# A nanobody against the ribonuclease P protein component

Target, the ribonuclease P protein component: MKRFPSMKSNEEFQHCYKKGKSYANAYFVMLIVENGLDYSRLGISCSKKVGNSVVRHGISRKLREIFRLHKEIKEGLDIVLVVRQKVAFASYSELEIAYLDLCSRHHILSNGEKF

Starting nanobody, numbered sequentially along the chain: EVQLVESGGGLVQAGGSLRLFCAASGFTVSSYAMAWLRQAPGKRREWVADITKGGSTNYADSVKDRFTISRDNAKNTVSLQMNSLKPEDTAIYFCARAKFDVPFDDDLVDVGFDYWGQGTQVTVSS

Co-folded model of the target and the binder:
């Protein structure tokens, strides 16, 4: 994919915060709304409390890769991840497990058809 | 209807103590994680302490060892014992019901609560 399907505006983030269904674990809060598109988008909210700009950028890269590689996620969703401070010390594998845990709780994993 | 009503605030000298109370109605406090937050003049609301459904407690570094959160399931209340108060503890204190049963900190203040009260003023004079 040449361009990552990201949420772009503060308005889109605020809509998800206000209207989105949410679950949390030790690493993230995941908020989800339907977006009316034929694909899903990812928004990442990572406060300066989590780390400096290098740390935050590294976290964003890992999360975008996890989102890109997991095709079993339902399409048509705007998904916001609010990053918790524990993420700064987490491995890629721990982040992936935590991400998929929330996807499961939200019931947005597909049944495996062509995935 | 879910309501949270804080009480017990007031004016106290530095080094003194106060106990805040949060009376809950419309839900059972033991079925939710509960928290205390505070907002000083000109500052953002900050997390102070939380208690999980299972009774585990967690505290901001600035209040650790001075404040104690507790829950009384029979009275359906949550309380905050505040000892060794400092002028920087001056704030409006809010009781809040958490959306998630996880340990809190400042990273969840904006999204982690579905109900909170009107607040009670705590003023610590030097």

All structures and outcomes here were computed, with each verdict resting on the score of a predicted interface and not on a laboratory measurement.

## CDR3 and the target's strands

Candidate 1 made two swaps in the binder's CDR3 loop, p.Phe100Gly + p.Asp106Glu. In the starting design, Phe100 lay against the target's Ser22, Tyr23, Ala24 and Val29, while Asp106 formed a salt bridge with target Lys49. The candidate was far inferior by the score, and no reliable binding pose emerged. Removing the ring probably emptied a hydrophobic contact, although the longer acid may have contributed. The starting design remained the parent, the best design so far and the basis for the next candidate.

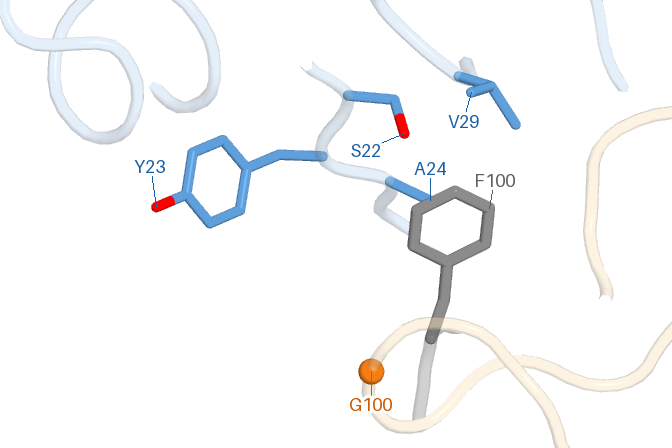
The p.Phe100Gly swap, overlaid on the parent's pose, with the old side chain gray, the new residue orange, and target Ser22, Tyr23, Ala24 and Val29 blue. Here and below, any dashes link polar atoms that lie close in one sampled model; the discussion ignores those that don't recur across predictions.

Candidate 2 carried p.Thr52Leu + p.Lys99Arg + p.Val109Leu. Lys99 only grazed target Ser22, and neither Thr52 in CDR2 nor Val109 had a lasting contact. It proved superior and became the parent. Arg99 hydrogen-bonded to Ser22, while both leucines stayed unengaged. Arginine's longer reach and extra donors are a plausible explanation, but that swap was not tested alone.

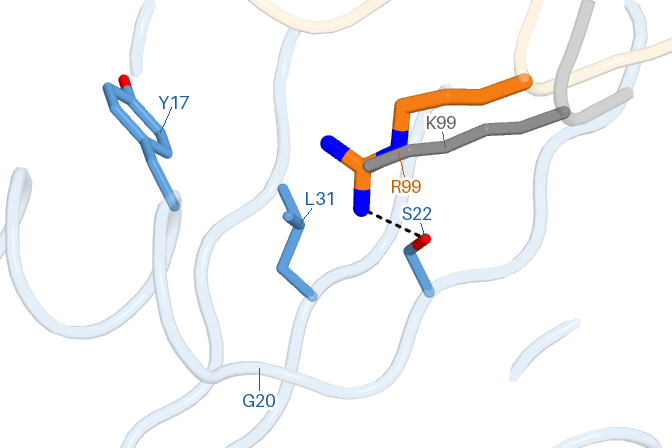
The p.Lys99Arg swap near target Tyr17, Gly20, Ser22 and Leu31.

Candidate 3 combined p.Lys53Ile + p.Phe100Trp + p.Asp105Gly. Lys53 had no steady partner, Phe100 covered the target patch around Ala24 and Val29, and Asp105 brushed target Arg84 and Gln85. By the score it was superior, and all three swaps were carried forward.

The pose shifted, placing Trp100 against target Tyr17 in a helix and Val29, Leu31 and Val82 in the strands. Arg99 exchanged its Ser22 hydrogen bond for packing against Tyr17, and Asp106 lost its salt bridge while staying against Lys49. Ile53 made no steady contact, and Gly105 just reached Arg84. The broad indole probably suited this aromatic and aliphatic surface, though glycine may also have helped the loop settle.

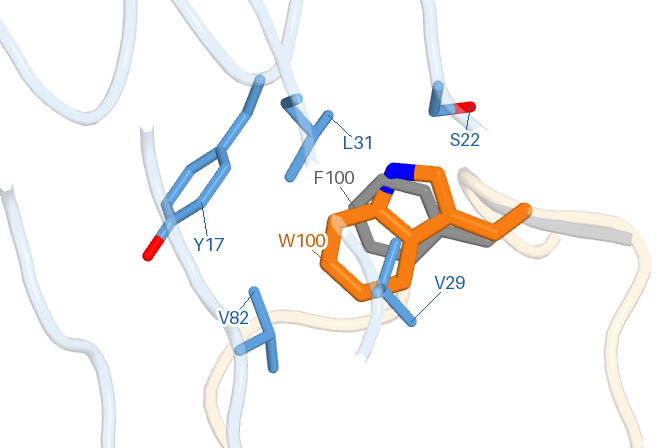
The p.Phe100Trp swap among target Tyr17, Val29, Leu31 and Val82, with the old binder overlaid on the new pose.

Candidate 4 introduced p.Trp100Phe + p.Leu109Val. Trp100 spanned target Tyr17, Val29, Leu31 and Val82, whereas Leu109 had no regular partner. The result was inferior to the parent. Phe100 retained Val29 and Leu31 but missed Tyr17 and Val82. Since Val109 was also unengaged, the smaller ring was the likelier cause.

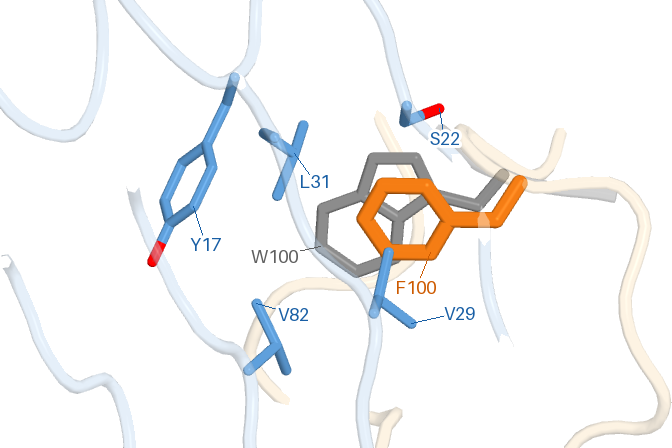
The p.Trp100Phe swap beside target Tyr17, Val29, Leu31 and Val82.

In candidate 5, p.Arg99Leu + p.Trp100Phe + p.Gly105Asp replaced the arginine on target Tyr17, the indole on the hydrophobic patch and the glycine near target Arg84. It scored as inferior. Leu99 scarcely reached Tyr17, Phe100 held only Val29 and Leu31, and Asp105 skimmed Arg84 and Gln85. Binder Asp106 regained its salt bridge to Lys49, apparently too little to offset the lost packing.

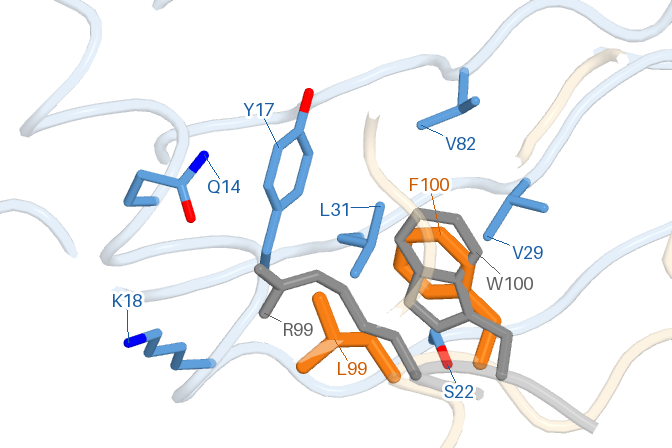
The p.Trp100Phe and p.Arg99Leu swaps, with target Tyr17, Val29, Leu31 and Val82.

Candidate 6 contained p.Trp100Tyr + p.Val102Phe + p.Leu108Asp. Trp100 occupied the hydrophobic patch, Val102 lightly touched target Ala24 and Arg84, and Leu108 rested against Arg84. This combination was far inferior.

In a shifted pose, Tyr100 met target Ala24 and Val29, Phe102 met Ala24, Asn25, Ala26 and Arg84, and Asp108 formed a salt bridge with Arg84. Binder Arg99 gave up its packing for hydrogen bonds to the backbone of target Tyr17 and Gly20, and binder Val111 reached Val82. Meanwhile, binder Asp107 lost its own bridge to Arg84, and Asp106 left Lys49. The new contacts seem to have displaced more valuable ones.

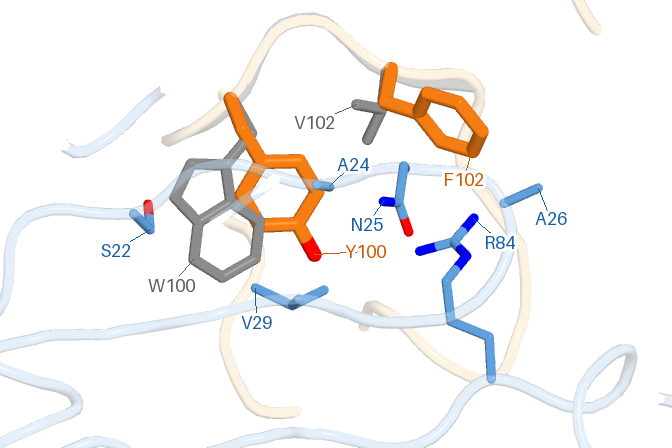
The p.Trp100Tyr and p.Val102Phe swaps near target Ala24, Asn25, Ala26, Val29 and Arg84, with the old binder overlaid on the new pose.

## Around target Tyr17 and Lys49

Candidate 7 made the swaps p.Arg99Tyr + p.Asp106Asn + p.Val111Gly. Arg99 and Val111 both leaned on target Tyr17, and Asp106 lay against target Lys49. Its score was far inferior, and the binder could not be placed with confidence. Losing valine's packing and the charge beside Lys49 may both have mattered.

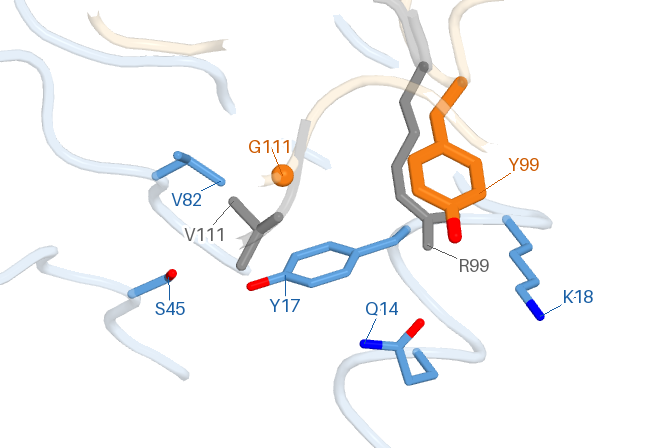
The p.Arg99Tyr and p.Val111Gly swaps, with target Gln14, Tyr17, Lys18, Ser45 and Val82.

Candidate 8, p.Trp100Gly + p.Val102Phe + p.Asp106Glu, altered the indole on the hydrophobic patch, the valine grazing target Ala24 and Arg84, and the acid beside target Lys49. It came out far inferior, without a dependable pose. As in candidate 1, loss of the ring was a likely cause, but both candidates also carried Glu106, so the effects could not be separated.

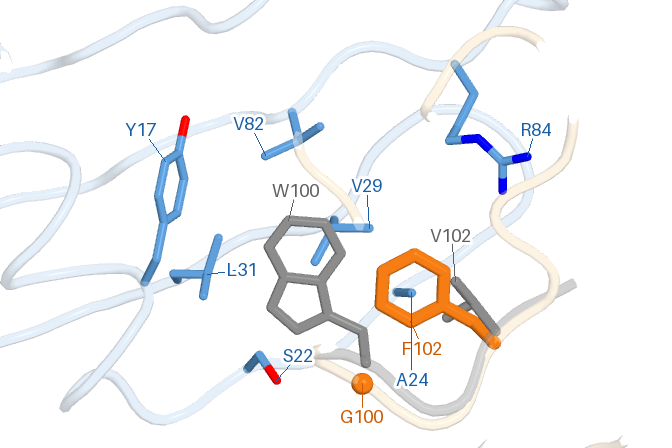
The p.Trp100Gly and p.Val102Phe swaps overlaid on the parent's pose, near target Tyr17, Ala24, Val29, Leu31 and Arg84.

Candidate 9 paired p.Arg99Gly + p.Asp106Arg, at positions that touched target Tyr17 and Lys49, respectively. The pair was far inferior by the score and left the pose uncertain. Glycine offered no side chain to Tyr17, and an arginine near Lys49 would be expected to repel it.

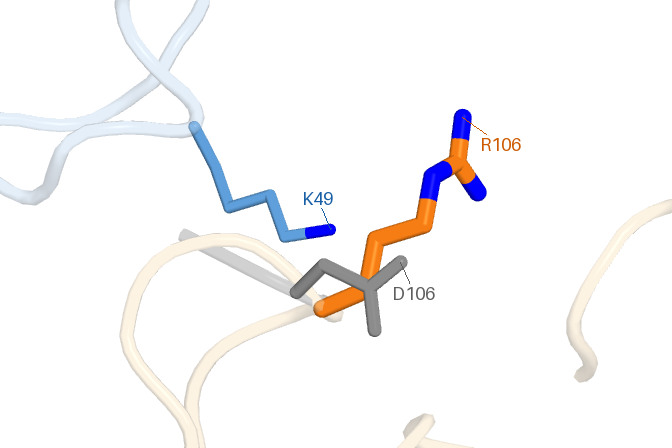
The p.Asp106Arg swap beside target Lys49, overlaid on the parent's pose.

Candidate 10 brought p.Trp100Val + p.Leu108Glu. Trp100 had covered target Tyr17 and the adjoining strands, and Leu108 had lain along target Arg84. The outcome was far inferior, with no trustworthy placement. Valine, although hydrophobic, was probably too short to span the patch, and glutamate replaced a nonpolar contact with a charge.

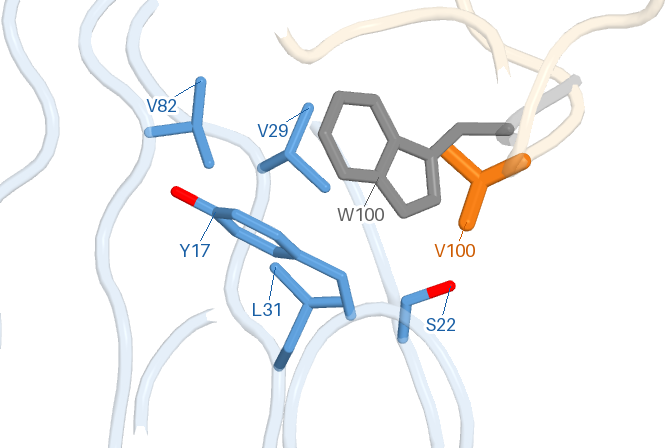
The p.Trp100Val swap overlaid on the parent's pose, with target Tyr17, Val29, Leu31 and Val82.

In candidate 11, p.Arg99Ile + p.Gly105Ile changed the residue resting on target Tyr17 and the one brushing target Arg84. This design was far inferior, and its pose was unresolved. Branched isoleucines may have constrained the loop, but there were no reliable contacts to confirm this.

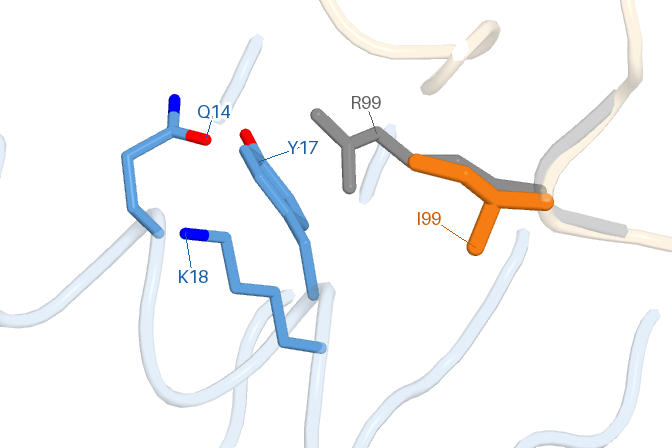
The p.Arg99Ile swap overlaid on the parent's pose, near target Gln14, Tyr17 and Lys18.

## From target Arg84 to the Tyr17 helix

Candidate 12 carried p.Val102Ile + p.Asp107Tyr. Val102 made only glancing contact with target Ala24 and Arg84. Asp107 nestled against target Arg84 and Gln85, with a salt bridge to the former and a hydrogen bond to the latter's backbone. The candidate was inferior. Ile102 packed more fully against Ala24 and Arg84, while Tyr107 lay against target Lys49, Val50 and Gln85 without either polar bond. Added packing apparently did not replace a well-placed carboxylate.

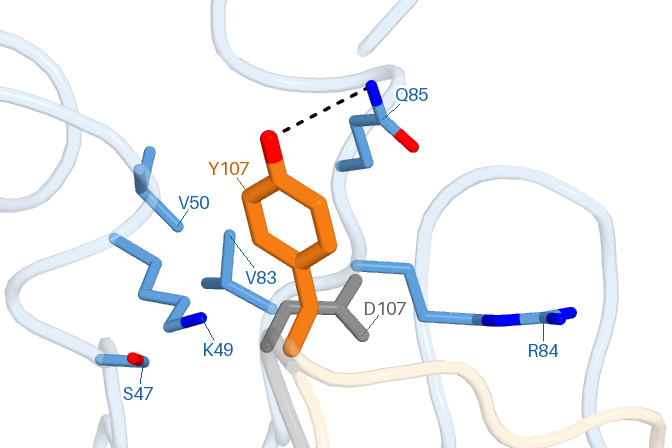
The p.Asp107Tyr swap among target Lys49, Val50, Arg84 and Gln85.

Candidate 13 combined p.Arg99Trp + p.Val102Ile + p.Gly105Asp. Arg99 sat on target Tyr17, Val102 grazed target Ala24 and Arg84, and Gly105 also grazed Arg84. The score marked it as inferior. Trp99 touched target Tyr17 and Lys18, Ile102 settled against Ala24, and Asp105 remained marginal at Arg84. These contacts did not explain the decline.

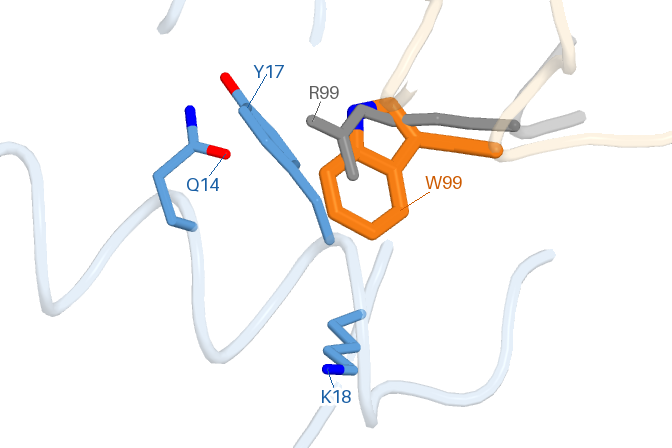
The p.Arg99Trp swap beside target Gln14, Tyr17 and Lys18.

Candidate 14 applied p.Arg99Tyr + p.Leu108Glu to residues that contacted target Tyr17 and Arg84, respectively. It was inferior to the parent. Tyr99 lay against Tyr17 and Lys18 and hydrogen-bonded to target Gln14, but Glu108 found no steady partner. The binder's framework Arg44 also replaced Asp106 against Lys49. Lost leucine packing and neighboring positive charges may have outweighed the tyrosine's new contacts.

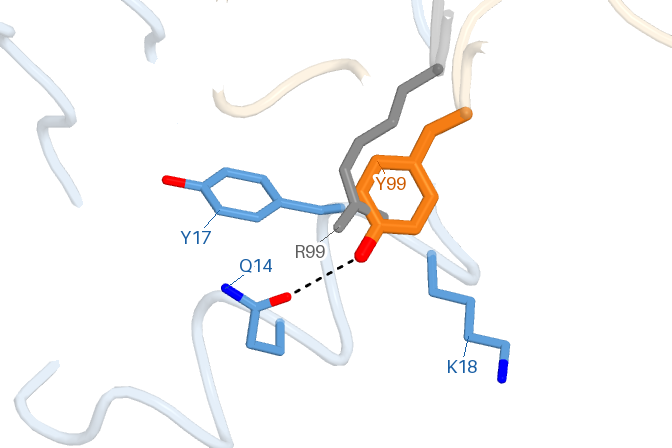
The p.Arg99Tyr swap with target Gln14, Tyr17 and Lys18.

Candidate 15 contained p.Arg99Pro + p.Trp100Phe + p.Leu109Val. Arg99 and Trp100 shared target Tyr17, Trp100 also covered the strands, and Leu109 was unengaged. An inferior score followed. Neither Pro99 nor Val109 held a contact, and Phe100 kept only target Val29, suggesting that too little of the patch remained covered.

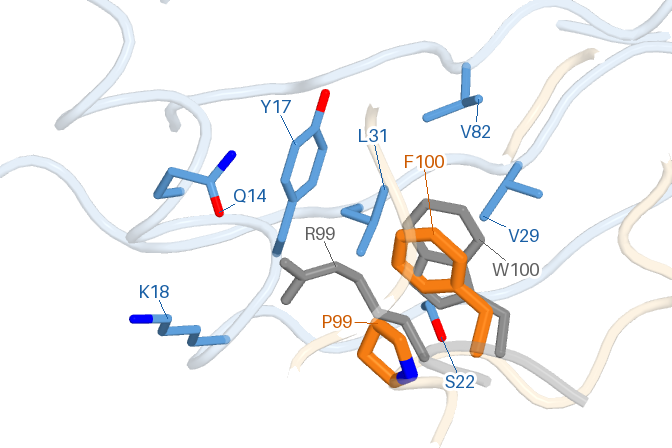
The p.Trp100Phe and p.Arg99Pro swaps near target Tyr17, Val29, Leu31 and Val82.

Candidate 16, p.Trp100Phe + p.Gly105Asp, replaced the indole on target Tyr17, Val29, Leu31 and Val82 and the glycine near target Arg84. It ranked as inferior. Phe100 returned to its starting partners, Ser22, Tyr23, Ala24 and Val29, and Asp105 brushed Arg84 and Gln85. Together with candidate 4, this suggested that tryptophan mattered for joining the helix and strand surfaces.

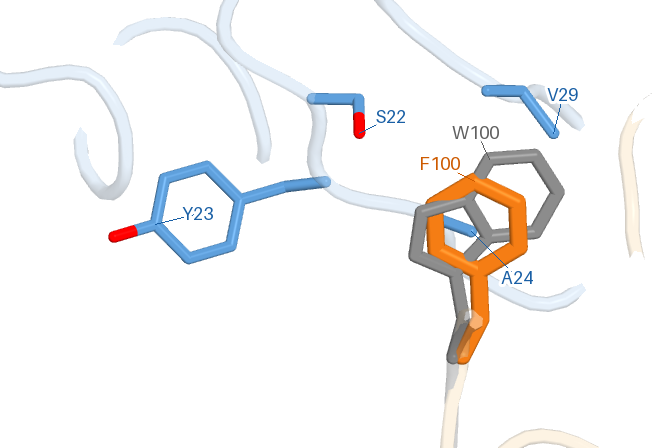
The p.Trp100Phe swap by target Ser22, Tyr23, Ala24 and Val29, with the old binder overlaid on the new pose.

## CDR2 and the CDR3 segment facing target Arg84

Candidate 17 introduced p.Leu52Ser + p.Pro103Asp. Leu52 had no lasting target contact, and Pro103 made a backbone hydrogen bond to target Arg84. Far superior by the score, it became the parent. Ser52 remained unengaged and Asp103 kept the backbone bond, so the contacts did not account for the gain. Extra negative charge near Arg84, altered loop flexibility and removal of a possibly exposed leucine were all conceivable contributors.

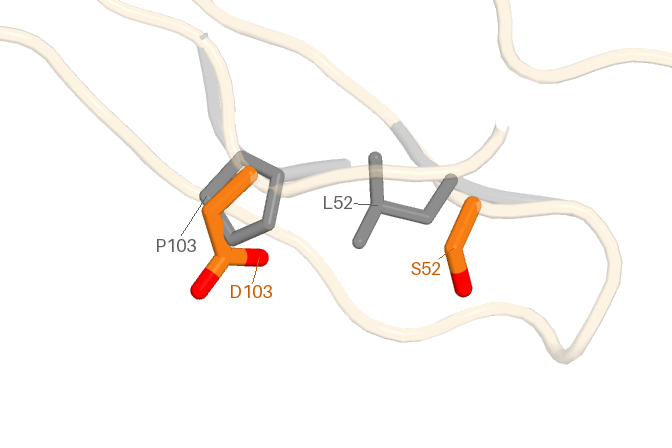
The p.Pro103Asp and p.Leu52Ser swaps, with no target residue near enough to be drawn.

Candidate 18 made the swaps p.Gly105Glu + p.Asp107Ile. Gly105 skimmed target Arg84, while Asp107 held the salt bridge to Arg84 and the hydrogen bond to the backbone of target Gln85. The result was far inferior, and no convincing pose was found. Isoleucine's side chain can form neither bond, a likely reason that agrees with candidate 12, although Glu105 may have added to the loss.

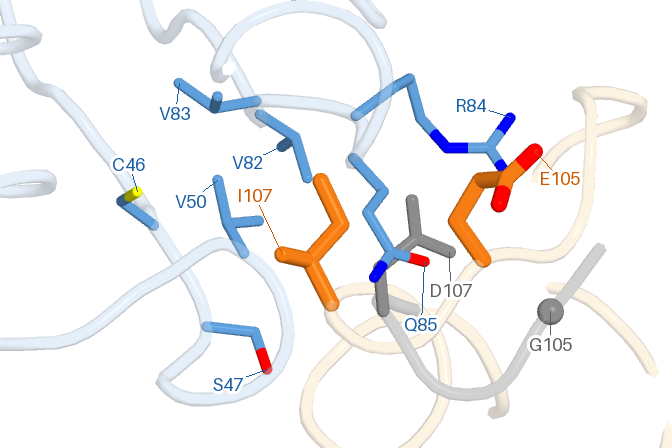
The p.Asp107Ile and p.Gly105Glu swaps overlaid on the parent's pose, near target Ser47, Val50, Arg84 and Gln85.

## The whole interface

Candidate 17 was the best design overall, far superior to the start by the score and with a confidently predicted interface. Relative to the start, it carried p.Thr52Ser + p.Lys53Ile + p.Lys99Arg + p.Phe100Trp + p.Pro103Asp + p.Asp105Gly + p.Val109Leu.

Its sequence: EVQLVESGGGLVQAGGSLRLFCAASGFTVSSYAMAWLRQAPGKRREWVADISIGGSTNYADSVKDRFTISRDNAKNTVSLQMNSLKPEDTAIYFCARARWDVDFGDDLLDVGFDYWGQGTQVTVSS

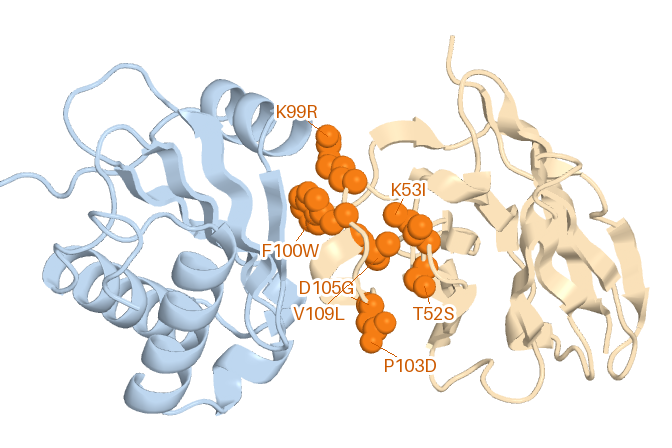
The final complex, with the target pale blue, the binder pale orange and side chains that differ from the start as orange spheres.

The predictions favored a CDR3 that engaged two kinds of target surface. On the hydrophobic patch around Tyr17, Val29 and Leu31, they favored a large aromatic at binder position 100, with tryptophan in the best designs and binder Arg99 and Val111 also resting on Tyr17. At the basic region around target Arg84 and Lys49, they favored short acids: Asp107 bonded to Arg84 and the Gln85 backbone, Asp106 beside Lys49, and Asp103 keeping its backbone bond to Arg84. Nonpolar Leu108 and small Gly105 completed that side. Asp103 arrived together with Ser52, so neither earned separate credit.

The predictions disfavored candidates that shrank residue 100, replaced Arg99, Asp106 or Asp107, or put an acid at 108. Because swaps always came in groups, these preferences are inferences, best supported where a pattern recurred, as at position 100. New contacts repeatedly failed to raise the score when they came at the cost of the tryptophan's packing or Asp107's salt bridge.